Side-chain changes in a minibinder against SigV

The target was the RNA polymerase sigma factor SigV from Eubacteriales, possibly a single domain of it.

Target sequence: MQENKTEYLVKKARRHDPDAFSQLIQLYKKDMYRVALAILVNDEDASDAIQDTILACWEKIHSLRQVEYFKTWMTRILINKCYDIRRNRELTTSLVEYEEPAREDNYNLELKEALSALNEKYRIILTLFYSEGYHIDEIAKILKLSPNTVKTRLRRGKEKLAKDYYYNENERGK

Starting binder sequence: MKTFREIFEEILSEAREFQREHGADRDEIREFVEEAAEENLGDKSPEDEFLLVLLVEVRLDLQ

Predicted structure:
């Protein structure tokens, strides 16, 4: 992402320029979608979290002190909105849907199921590191974890994918 | 028609060769894999693209 364009748009959006804010949001729509899916998995819930995040960013962007931190700042708001939705789902799930546990017994599981079957704490860490390109210390700040916890979850997330999906019945001591 | 796993294995093989030849950093690897995924999936679900790219990148980092 080009620093000059983003910083220019953030500065204008901080003064409540709606066109600048809209352009800024367009630059990060794909990023927001990836992060929301990592936590929520569900498209409708992810869309709701993104809408809530856009509104919260509009209301709060004037308080952003350092324009270069916009992506991280927005991502923290988005993650909080995702957890709000997930918490509300848990409170109301008793009357709605049976959720199947992870698919632990099928060597032919499709790779597409790999991430949704993975515990959310691993999905978000993998996404922030590999898809969003954050460094360990940035992820630690975003998720309010120690850097050592981030490293451990990265390692365990990779190990779980390797055990359950990459090395199924064709395991070859690679 | 190729399966998701077949596409995954092809892109993984290509990405390994790219990494070997260029010593590419994470951003360069992600860009390569994203282009390859888009080429193989076309205008398929954004979920499929996200999953494919992430799974390839994670697999590359396992040694």
């Amino acid at each position: 992402m080009q620093e000059n364009k983003t910083e220019y748009l953030v500065k204008k959006a901080r003064r409540h320029d709606p066109d600048a804010f809209s352009q800024l949001i367009q630059l990060y729509k794909k990023d927001m979608y990836r992060v929301a899916l990592a936590i929520l998995v569900n498209d409708e819930d992810a869309s709701d979290a993104i809408q809530d995040t856009i509104l919260a960013c509009w209301e709060k962007i004037h308080s952003l002190r350092q324009v270069e931190y916009f992506k991280t700042w927005m991502t923290r708001i988005l993650i909080n909105k995702c957890y709000d939705i997930r918490r509300n789902r848990e409170l109301t799930t008793s009357l709605v849907e049976y959720e199947e546990p992870a698919r632990e017994d099928n060597y032919n599981l499709e790779l597409k199921e790999a991430l949704s079957a993975l515990n959310e704490k691993y999905r978000i860490i993998l996404t922030l590191f590999y898809s969003e390109g954050y460094h360990i210390d940035e992820i630690a700040k975003i998720l309010k974890l120690s850097p050592n916890t981030v490293k451990t979850r990265l390692r365990r997330g990779k190990e779980k994918l390797a055990k359950d999906y990459y090395y199924n019945e064709n395991e070859r001591g690679k | 028609m190729k399966t998701f796993r077949e596409i995954f294995e092809e892109i993984l093989s290509e990405a390994r060769e790219f990494q070997r030849e260029h010593g590419a950093d994470r951003d360069e690897i992600r860009e390569f894999v994203e282009e390859a995924a888009e080429e193989n999936l076309g205008d398929k679900s954004p979920e499929d693209e996200f999953l494919l790219v992430l799974l390839v990148e994670v697999r590359l980092d396992l040694q």

All structures were computer-generated, and the effects on binding were predicted from them rather than measured.

1. Carrying glutamate 47 to isoleucine, glutamate 49 to glutamine and aspartate 61 to leucine, the binder was predicted to bind far worse than the starting design, which remained the baseline. In binder helix 3, Glu47 had touched target Leu37, Glu49 had paired with target Lys30, and Asp61 had engaged target Tyr130 and Lys158. The variant could not be placed reliably, but losing salt bridges may have outweighed any relief of repulsion between binder Glu47 and target Asp43.

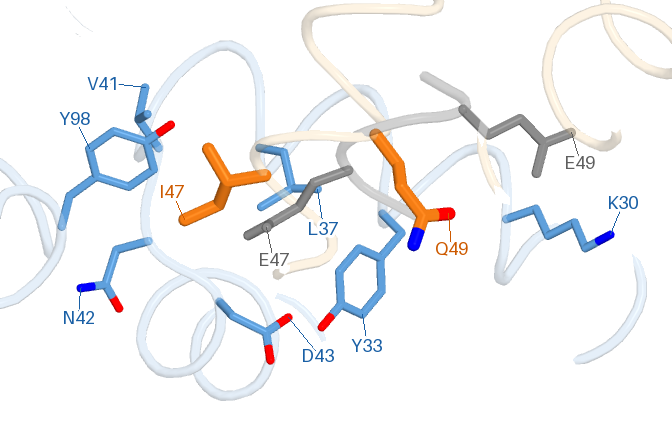
Glutamate 47 to isoleucine and glutamate 49 to glutamine near target Lys30, Leu37 and Asp43, with old side chains gray, new ones orange and target residues blue. Each close-up shows one of several predicted models, with close polar atoms joined by dashes; the discussion ignores those that don't recur across predictions.

2. Predicted binding with phenylalanine 4 to leucine, arginine 5 to glutamate and glutamate 34 to phenylalanine improved greatly, and this variant became the baseline. In binder helix 1, Leu4 stayed against target Leu111, while Glu5 hydrogen-bonded to target Tyr165 and the Leu111 backbone; the arginine had bonded to the Tyr165 backbone. In helix 2, binder Phe34 replaced a salt bridge to target Arg34 with packing, as an aromatic ring can against arginine. No single change could be credited.

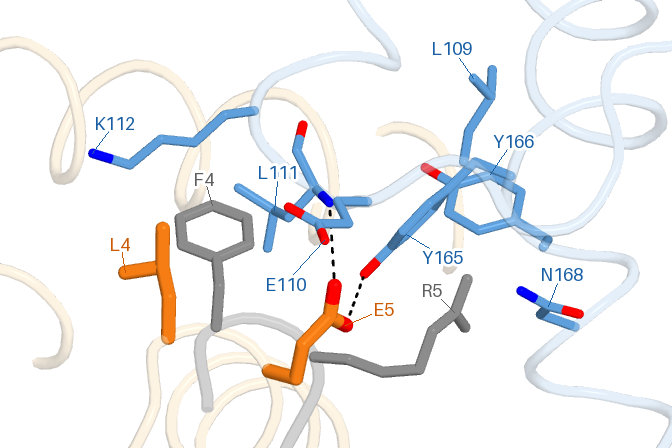
Arginine 5 to glutamate and phenylalanine 4 to leucine near target Leu111, Lys112 and Tyr165.

3. When phenylalanine 8 to asparagine, valine 58 to glutamine and arginine 59 to leucine were combined, the binder was expected to bind far worse, and the baseline stood. Binder Phe8 (helix 1) and Val58 (helix 3) had covered a largely nonpolar target surface including Leu111, Leu161 and Tyr166, while binder Arg59 had paired with target Glu169. No dependable complex emerged; polar amides probably suited that surface poorly.

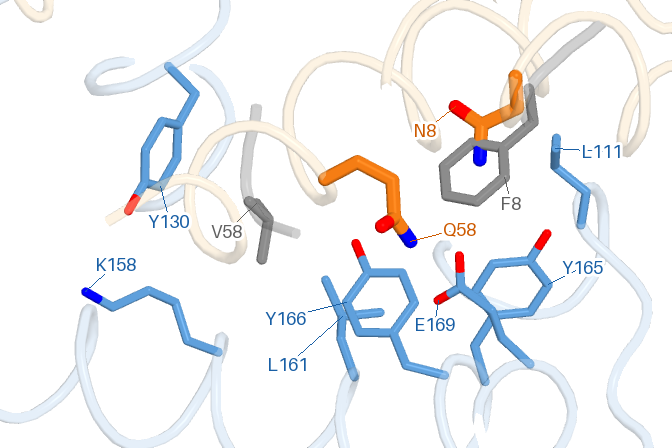
Valine 58 to glutamine and phenylalanine 8 to asparagine, overlaid on the baseline pose near target Leu111, Leu161 and Tyr166.

4. Per the model, phenylalanine 50 to glutamate with valine 58 to tyrosine sharply lowered affinity, and both were dropped. Binder Phe50, in helix 3, had nestled among target Arg34, Leu37, Leu115, Thr127 and Ser131. The variant's placement was uncertain, but it may have buried a charge there or crowded the space that the small valine had filled.

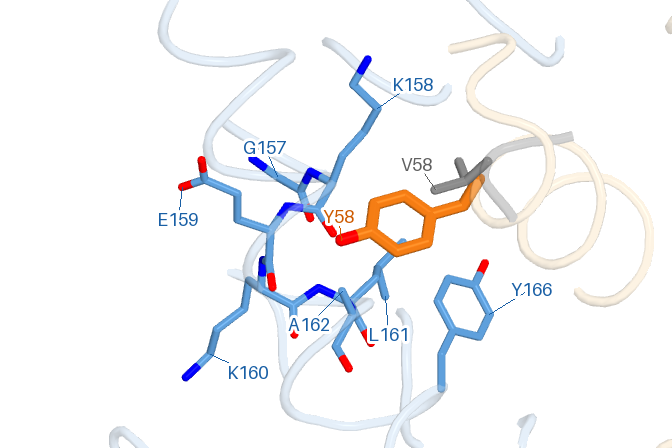
Valine 58 to tyrosine, overlaid on the baseline pose near target Lys158, Leu161 and Tyr166.

5. When phenylalanine 8 to methionine was introduced, the computed verdict was impaired binding, so phenylalanine stayed. Its ring had touched target Leu111, Tyr165, Tyr166 and Glu169, whereas methionine reached only Tyr165. A flexible nonpolar chain apparently could not replace the broad ring, even with a new hydrogen bond from binder Arg26 to target His135.

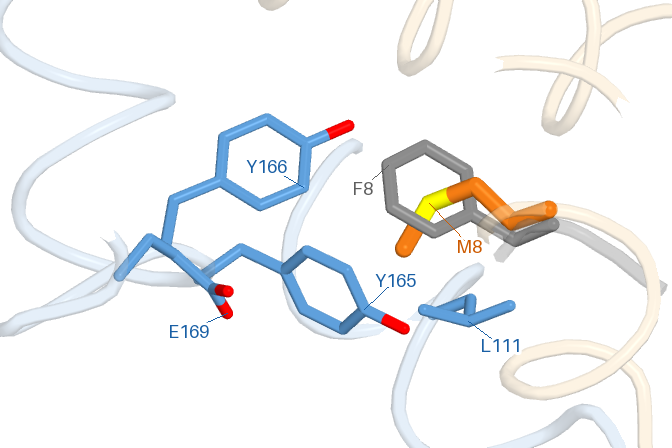
Phenylalanine 8 to methionine near target Leu111, Tyr165, Tyr166 and Glu169.

6. Following phenylalanine 50 to tyrosine, the complex showed improved predicted binding, and the variant became the baseline. The ring still lay against target Arg34, Leu37 and Thr127, though no longer Leu115 or Ser131, and gained a hydrogen bond to Thr127. The added hydroxyl probably helped by supplying a polar partner while preserving aromatic packing.

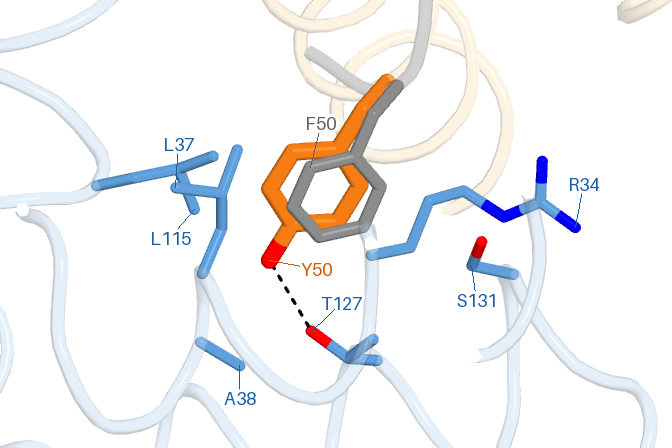
Phenylalanine 50 to tyrosine near target Arg34, Leu37 and Thr127.

7. Carrying leucine 51 to valine and leucine 55 to methionine, both in helix 3, the binder improved in modelled binding and became the baseline. Binder Val51 kept the contacts with target Leu111, Lys112 and Leu115. Binder Met55 gave up target Ala114 but added packing against Tyr165 and Tyr166. Its longer reach may explain the gain, although neither change was tested alone.

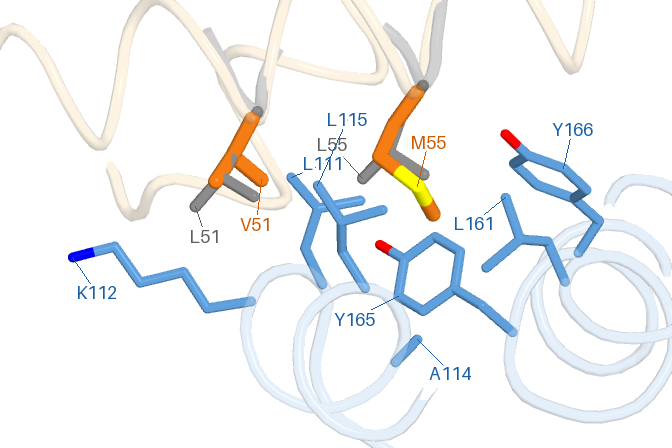
Leucine 55 to methionine and leucine 51 to valine near target Leu111, Leu115, Tyr165 and Tyr166.

8. Predicted binding with leucine 62 to serine held about level, and the baseline was kept. Near the end of binder helix 3, leucine had rested on target Lys158 and Tyr166, whereas serine only grazed Lys158. This terminal packing seemed to contribute little.

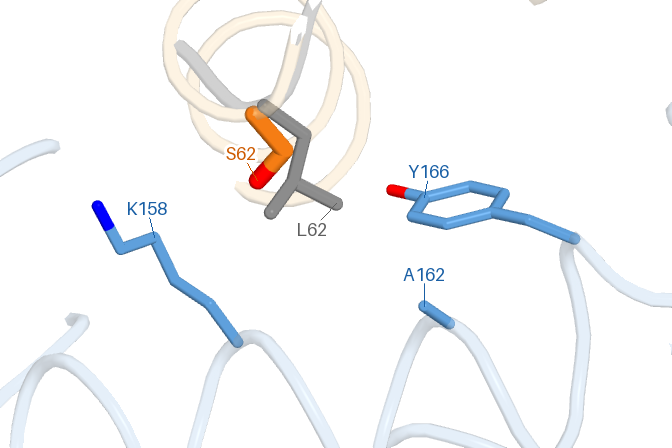
Leucine 62 to serine near target Lys158, Ala162 and Tyr166.

9. With phenylalanine 8 to isoleucine and arginine 59 to leucine, the binder was expected to bind far worse, and neither change was kept. Binder Ile8 failed to reach target Tyr166, and nearby binder Glu5 lost its hold on target Leu111. Binder Leu59 traded a salt bridge to target Glu169 and a hydrogen bond to Asn170 for packing against Ala162 and Tyr165. A loosened helix 1 was a plausible cause, though the effects were not separated.

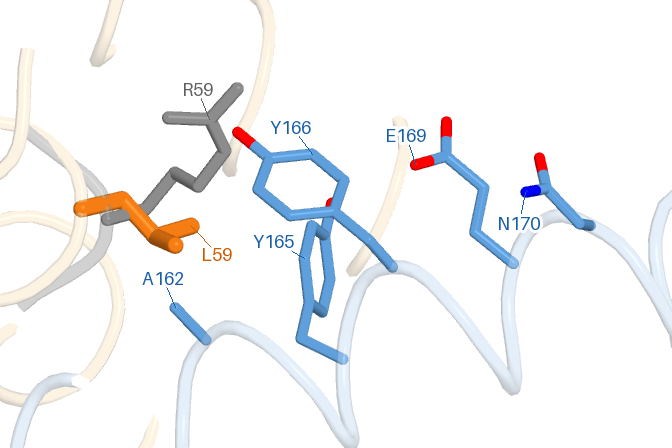
Arginine 59 to leucine near target Tyr166, Glu169 and Asn170.

10. Per the model, arginine 26 to glutamate, phenylalanine 34 to proline and glutamate 57 to aspartate together lowered affinity, leaving the baseline in place. In binder helix 2, Glu26 lost the arginine's hydrogen bonds to the backbone of target Phe129 and Tyr134, and Pro34 lost contact with target Arg34. Binder Asp57 still touched target Tyr130, so the damage probably arose in helix 2, which proline could also distort.

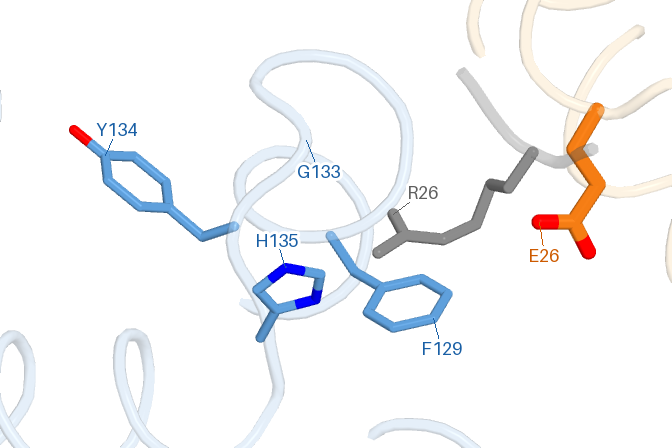
Arginine 26 to glutamate near target Phe129, Tyr134 and His135.

11. When arginine 26 to isoleucine and arginine 59 to phenylalanine were introduced, the computed verdict was essentially unchanged binding, and the baseline stood. Binder Ile26 lay against target Phe129 and Tyr130, and binder Phe59 against target Leu161, Ala162, Tyr165 and Tyr166. This packing may have offset the loss of the arginines' polar bonds and of some contacts made by binder Met55.

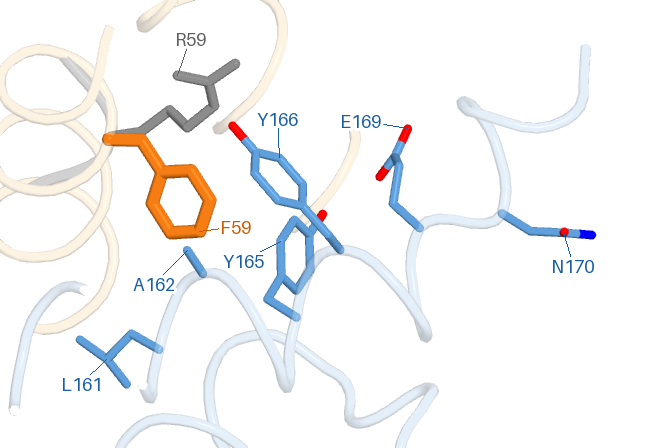
Arginine 59 to phenylalanine near target Leu161, Ala162, Tyr165 and Tyr166.

12. Following phenylalanine 8 to serine, arginine 59 to methionine and leucine 62 to methionine, the complex showed impaired predicted binding, and the variant was set aside. Binder Ser8 hydrogen-bonded to target Tyr165 but lacked the ring's packing. Both new methionines reached target Ala162, yet binder positions 8, 55, 59 and 62 all lost contact with target Tyr166, which may account for the decline.

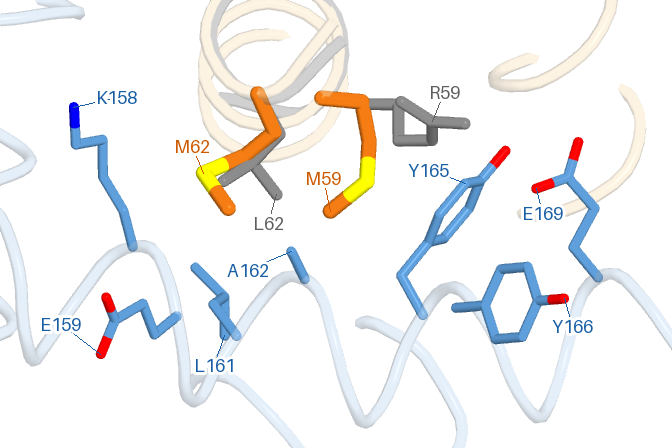
Leucine 62 to methionine and arginine 59 to methionine near target Lys158, Ala162 and Tyr166.

13. Carrying phenylalanine 8 to proline and leucine 52 to glycine, the binder was severely impaired in modelled binding and was not retained. Neither new residue touched the target consistently. Binder Leu52 had only brushed target Leu111, so losing the ring probably mattered more at the interface, although proline and glycine can both destabilize helices.

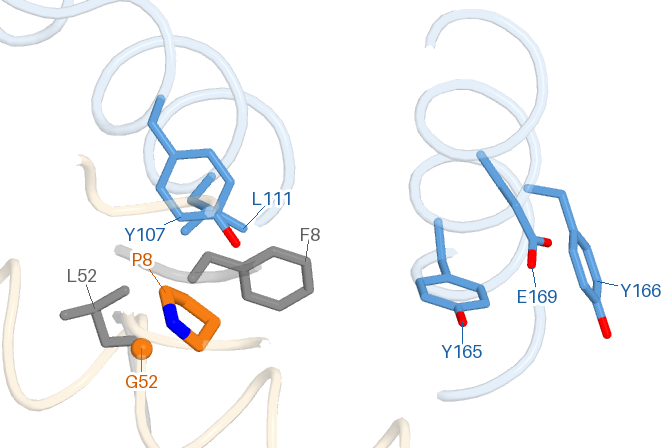
Phenylalanine 8 to proline and leucine 52 to glycine near target Leu111, Tyr165 and Tyr166.

14. Predicted binding with phenylalanine 8 to histidine, glutamate 49 to arginine and aspartate 61 to leucine worsened greatly, and the baseline stayed. There was no trustworthy arrangement of the complex to show why. Possible causes were the more polar ring, a positive charge near target Lys30, and loss of binder Asp61's hydrogen bond to target Tyr130 and salt bridge to Lys158.

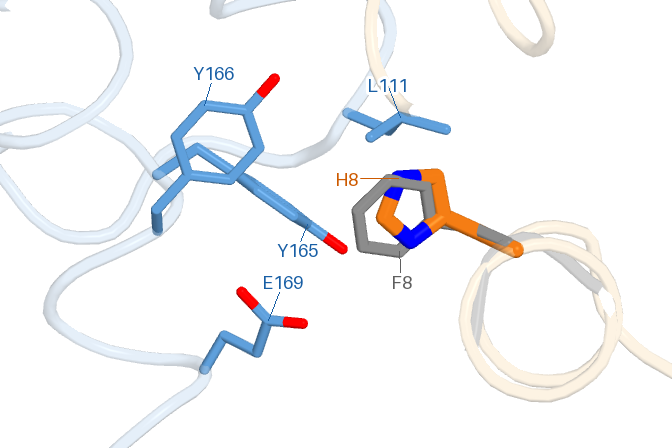
Phenylalanine 8 to histidine, overlaid on the baseline pose near target Leu111, Tyr165 and Tyr166.

15. With glutamate 9 to tyrosine, in helix 1, the binder was expected to bind about equally well, and the change was not adopted. Glutamate had formed a salt bridge with target Arg172 but sat near the like-charged Glu169; tyrosine simply leaned on Glu169. Removing both an attraction and a repulsion may have left little net effect.

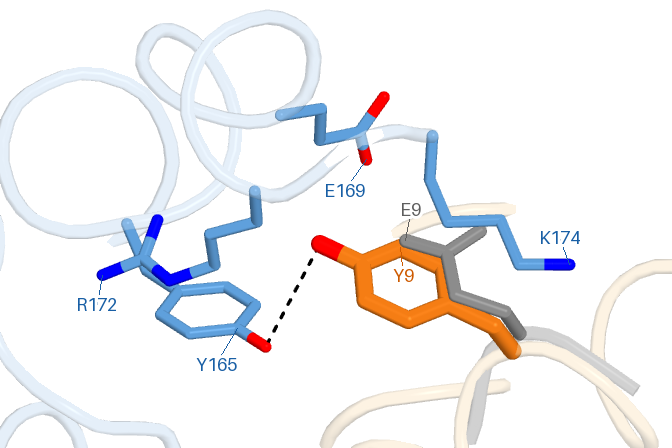
Glutamate 9 to tyrosine near target Glu169 and Arg172.

16. Per the model, phenylalanine 8 to arginine greatly lowered affinity, so the baseline remained. Arginine kept contact with target Tyr165 but not Leu111 or Tyr166. Binder Leu4 also lost target Lys112, and binder Glu5 its bond to the target Leu111 backbone. A charge on this nonpolar patch apparently unsettled neighbouring parts of helix 1.

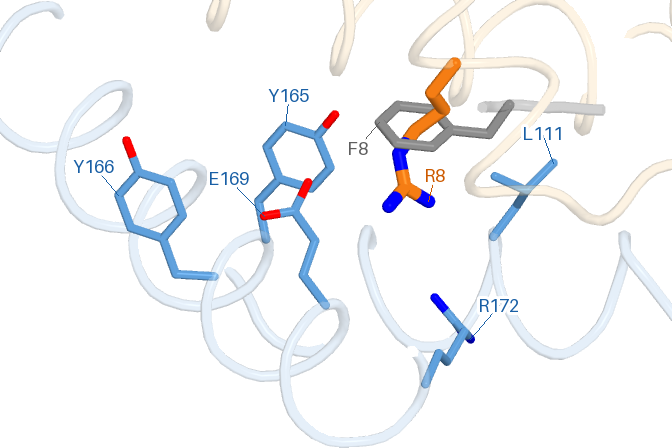
Phenylalanine 8 to arginine near target Leu111, Tyr165 and Tyr166.

The best design overall was variant 7, predicted to bind far better than the start. It had acquired Leu4, Glu5, Phe34, Tyr50, Val51 and Met55, and its interface was modelled with confidence.

Final binder sequence: MKTLEEIFEEILSEAREFQREHGADRDEIREFVFEAAEENLGDKSPEDEYVLVLMVEVRLDLQ

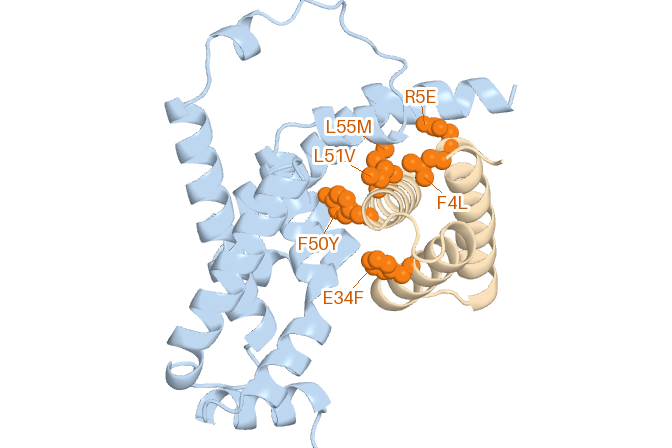
The whole final complex, with the target pale blue, the binder pale orange and side chains that differ from the start as orange spheres.

The predictions favored a binder that covered target Leu111, Leu115, Leu161, Tyr165 and Tyr166 with nonpolar side chains, here binder Phe8, Val51, Leu54, Met55 and Val58. Every variant that replaced Phe8 fared worse. At binder position 50 they favored tyrosine, whose ring could pack while its hydroxyl bonded to target Thr127. Binder Leu4, Glu5 and Phe34 were favored as a group, and Asp61 seemed worth keeping opposite target Tyr130 and Lys158, though it was never changed alone. Binder positions 9 and 62 were more tolerant, as were 26 and 59 when given isoleucine and phenylalanine together. The predictions disfavored charge at binder position 8 and, on the evidence of combined changes only, charge at 50, polar or bulky residues at 58, and proline or glycine within the helices.